# Fitting a helical minibinder to a Peronospora PA14 protein

An arginine sat on a strand of the target, a PA14 domain-containing protein from Peronospora. Arginine is a residue with two characters: its tip is positively charged, while its stem is a short hydrocarbon chain. Here it shared a stretch of surface with leucines, aromatic rings and polar side chains.

The target sequence, possibly a single domain of the protein: MDPIQFLENVKNFTVEKSFSTWLKKEGYANLRAFLDDESRYQVPQGVDFKNGWTTNCSSAQPIPKNGVFRVSGYLHDGMCTVYIDNKLVSSADNCHDAFPNGAHCIDYSSCNGTCVLSWYWLAERFLKRKYSWQVYKARVHLTTGGKPVDKPTCTPIGASPQ

The starting minibinder, 81 residues long: GGPLVDKRVKEKIIRRIAKKYPGAEKLIREFYNRFGKNPNMKLFDFYLVISGIMQYLLSNGFSVTEKDLDKMEDKLEKLVQ

Co-folded model of the target and the binder:
């Protein structure tokens, strides 16, 4: 992923207003749709466009008992989304502000036997005196272990209704 | 992309980050050991490792700024040129 090339087309926007408006203007339904559109990117050799640094693991991981999905952290402004399969389970227009500890409370109850957690973050920064951004993705295969998945005790931020 | 980043250069940057954030060495080493030790890692790959380390420190309560990250990336770039 080459974040510098994309930012040449997104001048003078702020995370709060312009990027969400820009996505809609460009015809993308959501951040995932944009970040998975390979036609918009020059993907460097050796970069896994779909999985980021997570490998496509052959074995599923157990769902965390406390319901928390933790990323390394949000140093930059930028939008993020988390899905269980196709259900939006966490999001914010600026995840630097919304998740200061990198911790997402997730409702995993839509997971039936196995499912895939997908995380997307567009990290915006002023790199080398230019606007730039980096795309972060993670893809985690999950299993219920044959047990029902309880609702979390924490409150998810930015999940779709239902 | 970019030139390879050898272990000596990686260690110099890791020590520089640890000096900047007293008390952070365990967290820095955890992240580096998991993601940073690939011997075939190129400059742009290691930029992402530095970003990950500093984001990990931010999530663990250290006062990390984008300017701090820019300075570490600048130092790395000088060490590989």

Every structure and binding effect described here was computed, and however plausible, none was measured.

## Helix 3 and helix 4

With S51T/Q55K in helix 3, the binder was predicted to underperform the starting design. Neither sequence could be placed reliably on the target, so no contacts explained the loss, and neither substitution could be blamed alone.

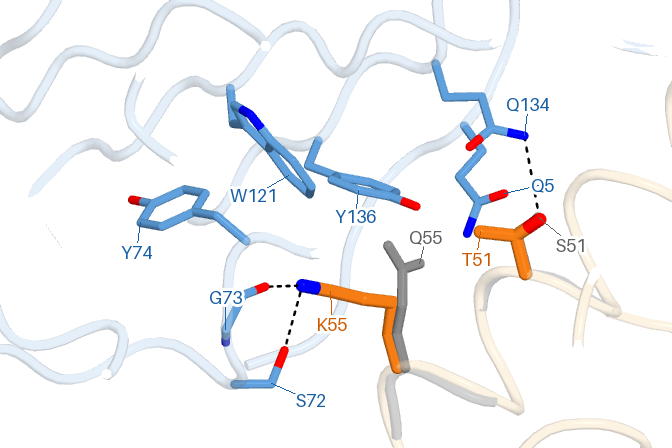
S51T/Q55K near target W121, Q134 and Y136, with the old binder laid onto the new pose, old side chains in gray, new ones in orange and target residues in blue. Each close-up shows one of several predicted models, with close polar atoms joined by dashes; the text counts only contacts that most of the models share.

The D70R variant was modelled to bind about as tightly as the start. It reversed a charge on helix 4, but the binder's position remained uncertain, and the substitution was dropped.

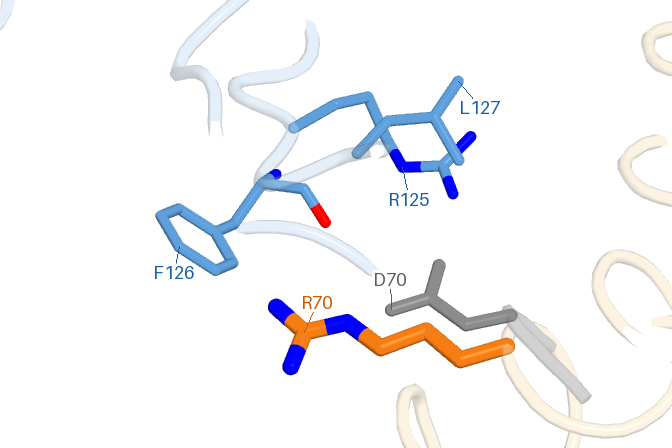
Binder D70R beside target R125, F126 and L127.

V49A, in helix 3, left predicted binding about where it was. Trimming valine to alanine produced no well-defined complex either, and the valine stayed.

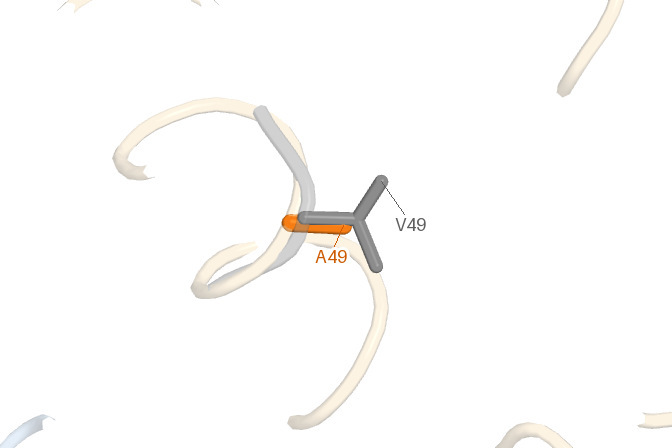
V49A, with the old binder laid onto the new pose and no target residue close enough to draw.

## The end of helix 3 and the target's S72–H76 loop

In the model, Q55N left the binder no better or worse at binding. The shorter amide rested against target W121 and hydrogen-bonded to Y136, whereas the glutamine had no dependable placement. Those contacts brought no clear advantage, so the start remained the best design so far.

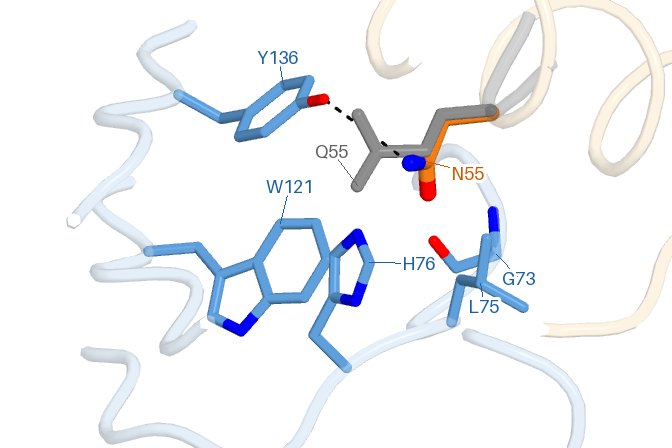
Q55N near target L75, W121 and Y136, with the old binder laid onto the new pose.

With S59G, the binder was predicted to hold the target more tightly. It now had a defined position, with the glycine in helix 3 just grazing target R70, G73 and N101. Glycine has no side chain, so it may have let the helix approach the target loop more closely. S59G was carried forward.

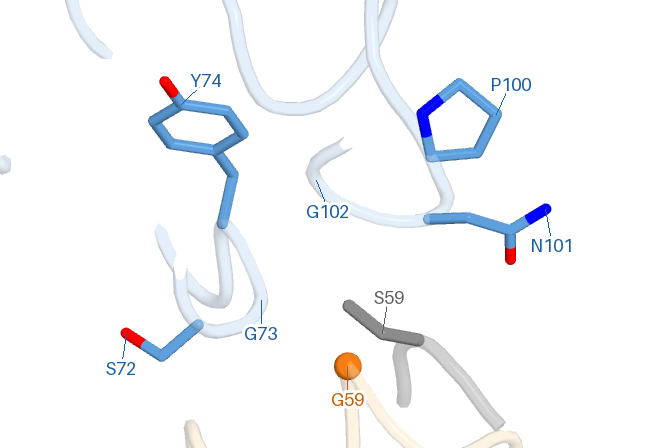
Binder S59G with target S72, G73, Y74 and N101.

Q55Y gave about the same predicted affinity as the best design so far. The glutamine had lain against target L75 and W121, with a hydrogen bond between its backbone and that of G73. Tyrosine extended the packing to target S72 and Y136 and hydrogen-bonded to S72 and the L75 backbone. The binder also shifted: its N38, F44 and L48 found new contacts, while its V64 and L69 lost theirs with target L75. Gains and losses plausibly cancelled, and the tyrosine was not kept.

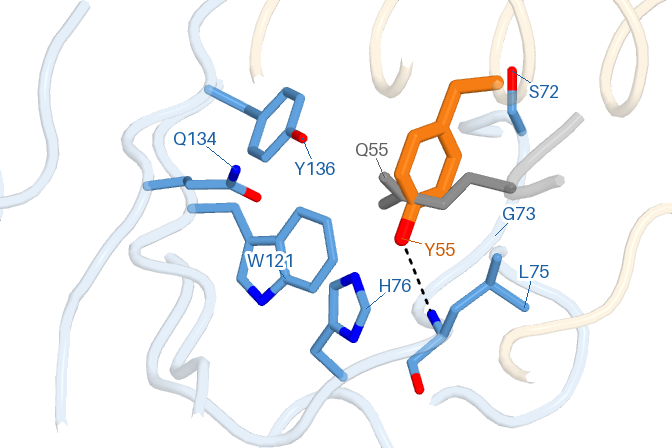
Binder Q55Y among target S72, L75, W121 and Y136.

With Q55N tried again, now alongside G59, the binder was predicted to outbind the best design so far. Asparagine kept the glutamine's packing against target L75 and W121 and hydrogen-bonded to the backbone of G73 and L75. The binder shifted, bringing its Y47 onto target K128, its S51 to target H76 and its Y56 onto target W53, at the cost of some helix 4 packing. Since the same substitution had been neutral earlier, its value seemed to depend on G59, perhaps because a short amide needed a close approach. N55 was kept.

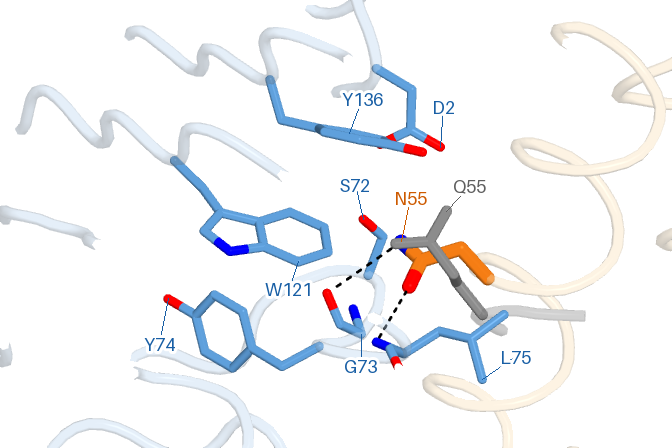
Binder Q55N beside target G73, L75 and W121.

## Around target R125 and L75

The D70Q variant bound more tightly in the model and became the best design so far. The aspartate on helix 4 had formed a salt bridge with target R125, which the glutamine only brushed. Losing a salt bridge did not explain a gain, though a neutral amide may have been cheaper to draw away from water.

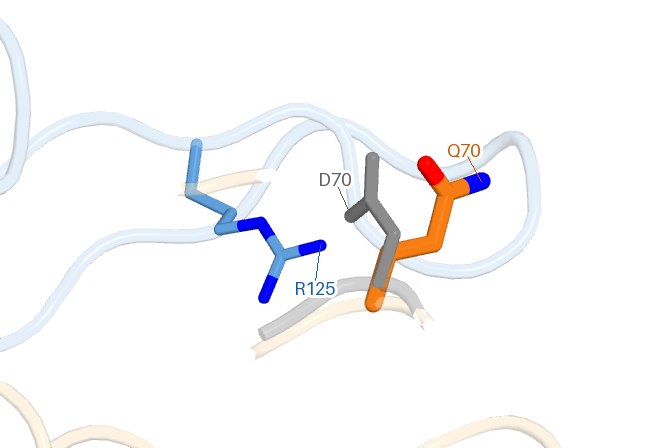
Binder D70Q next to target R125.

S51D, in the middle of helix 3, left predicted binding essentially unchanged. Serine had hydrogen-bonded to target H76 and Q134. Aspartate kept the bond to H76, packed against both and formed a salt bridge with target R125. The cost of burying a charge may have offset that pairing, and serine stayed.

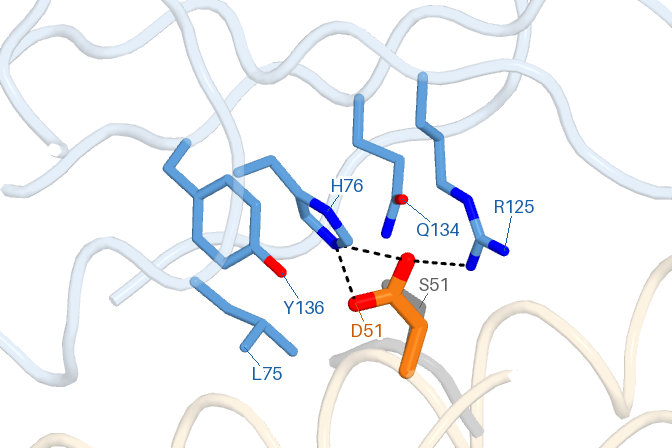
Binder S51D among target H76, R125, Q134 and Y136.

In the model, L58I left the binder worse at binding, and it was discarded. Both side chains leaned on target L75, so the contacts did not account for the difference. Isoleucine branches closer to the backbone, which may have suited helix 3 or the local packing less well.

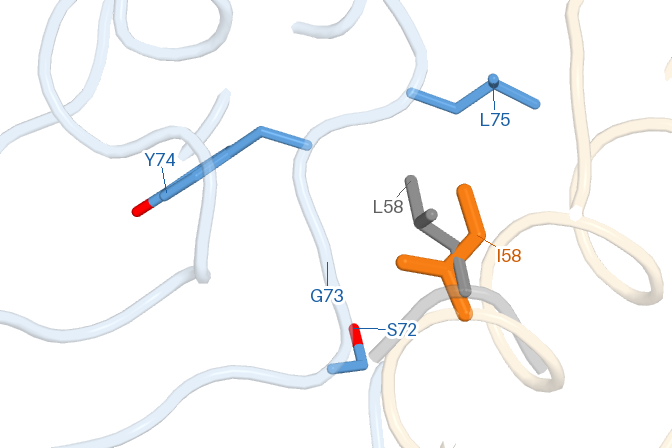
Binder L58I against the target loop from S72 to L75.

## Along helix 3

F44W/L48S brought a loss in predicted affinity and was set aside. Tryptophan rested on target L127, as phenylalanine had. Binder L48 had packed against target Q134 and made a backbone hydrogen bond to it, whereas serine scarcely reached Q134 or F6. Binder N55 also lost its packing on target L75. Removing the leucine's hydrophobic bulk was a plausible cause, but neither substitution was tested alone.

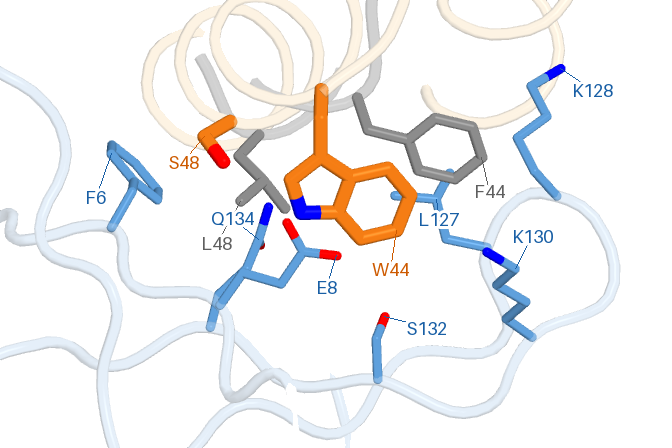
Binder F44W/L48S with target F6, L127, K128 and Q134.

With D6S/D45E/G52A in place, the binder was predicted to surpass the best design so far, and all three were carried forward. Binder position 6, in a loop, had no lasting target contact before or after. Position 45 went from no stable contact to skimming target P44 and Q45. The clearest change was at position 52, where glycine had only grazed target Q134 and Y136 and alanine nestled against target F6 and W53. Alanine also favors helices more than glycine does, although its share of the gain could not be separated.

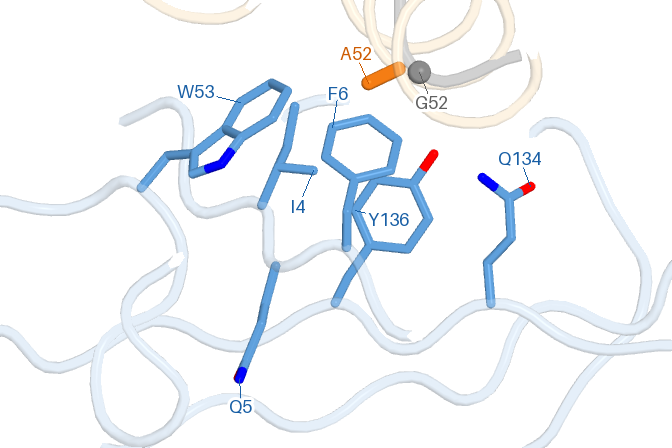
Binder G52A near target F6, W53, Q134 and Y136.

The F44W/S51D variant formed a tighter predicted complex, and both substitutions were kept. Where binder F44 had touched target L127, tryptophan lay against target Q42 and P44. Serine 51 had hydrogen-bonded to target R125 and Q134, while aspartate bonded to H76, Q134 and Y136 and made a salt bridge with R125. Binder E45 gained a hydrogen bond to the backbone of target Q45, and binder L48 reached target P44, though binder E77 lost its salt bridge to target K128. Each substitution had appeared earlier without a gain, so the benefit may have depended on their pairing or on the intervening changes.

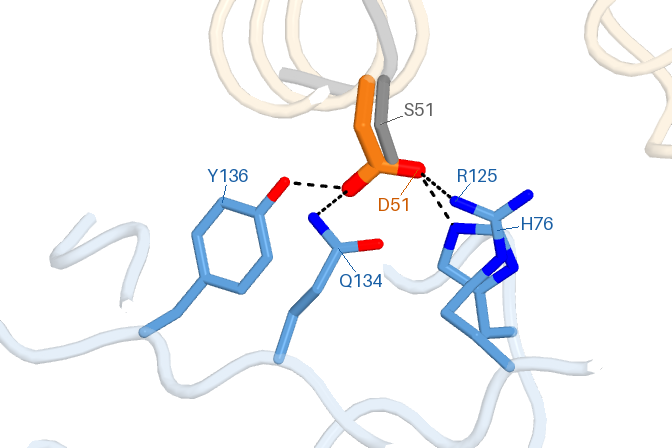
Binder S51D with target H76, R125, Q134 and Y136.

Y56L made little difference to modelled binding. Tyrosine had only lightly touched target M1 and S72, and leucine packed against S72. The aromatic ring seemed to offer nothing special here, but with no gain from replacing it, Y56 stayed.

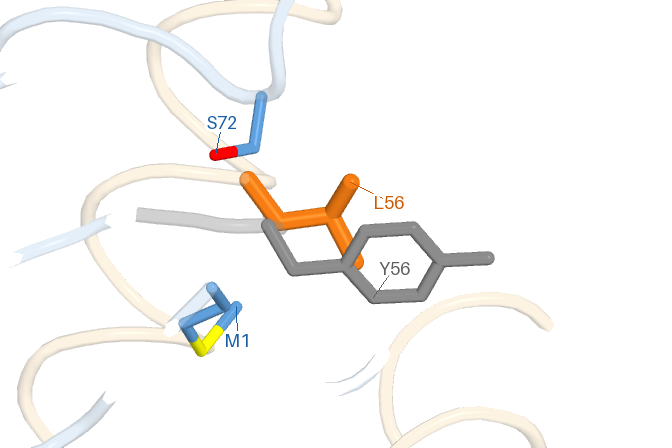
Binder Y56L beside target M1 and S72.

## The flanking helices

In the model, R34M/E73F left the binder better at binding, and the pair was retained. On helix 2, methionine gave up the arginine's hydrogen bond to target T55 and found no stable contact. On helix 4, glutamate had formed a salt bridge with target R125 and touched L127, whereas phenylalanine packed against both. Binder L48 gained a backbone hydrogen bond to target Q134, binder L69 met target L127, and binder D74 paired with target K128. With binder D51 already answering the arginine's charge, a ring may have suited this spot better than another acid, though E73F was never tested alone.

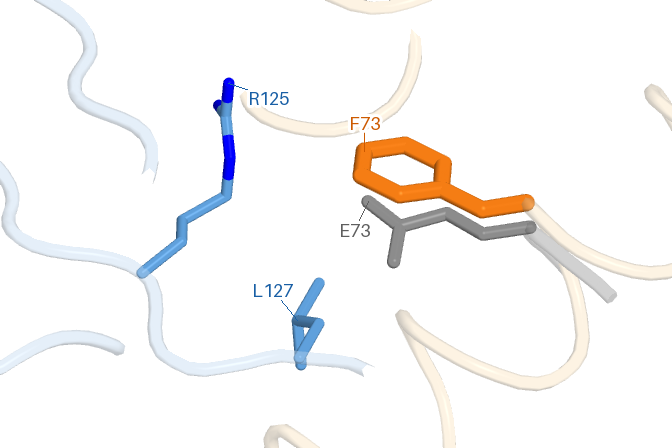
Binder E73F against target R125 and L127.

## What this target wants from a binder

The R34M/E73F variant was the best overall, with far better predicted binding than the start. In all, it carried D6S/R34M/F44W/D45E/S51D/G52A/Q55N/S59G/D70Q/E73F.

Its sequence: GGPLVSKRVKEKIIRRIAKKYPGAEKLIREFYNMFGKNPNMKLWEFYLVIDAIMNYLLGNGFSVTEKDLQKMFDKLEKLVQ

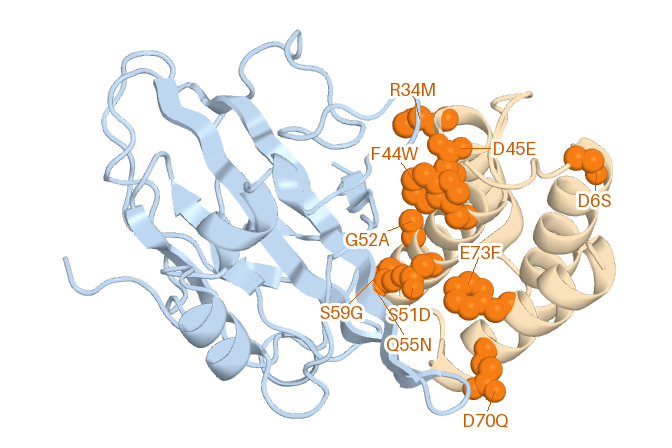
The whole final complex, with the target in pale blue, the binder in pale orange and side chains that differ from the start as orange spheres.

The predictions favored an interface built on helix 3. At one end, they favored glycine at binder position 59, backbone to backbone with target S72, together with a short amide at 55 that packed against target W121 and bonded to the L75 backbone. Binder L58, V64, E66 and L69 also gathered around target L75. Toward the other end, the favored combination had alanine at 52, aspartate at 51 facing target H76, R125 and Y136, and bulky hydrophobic residues at 48 and 44 against target P44. Support for these came only from grouped substitutions.

On helix 4, the predictions favored a neutral amide at 70 and, as part of a pair, an aromatic ring at 73 over target R125 and L127. The binder's acidic D74 and E77 met target K128 in the final model.

The changes to avoid, by these predictions, were isoleucine at 58, serine at 48 (at least alongside W44) and the S51T/Q55K pair. Nor did they reward every salt bridge to target R125: the best design gave that arginine an acid from position 51 and left positions 70 and 73 uncharged.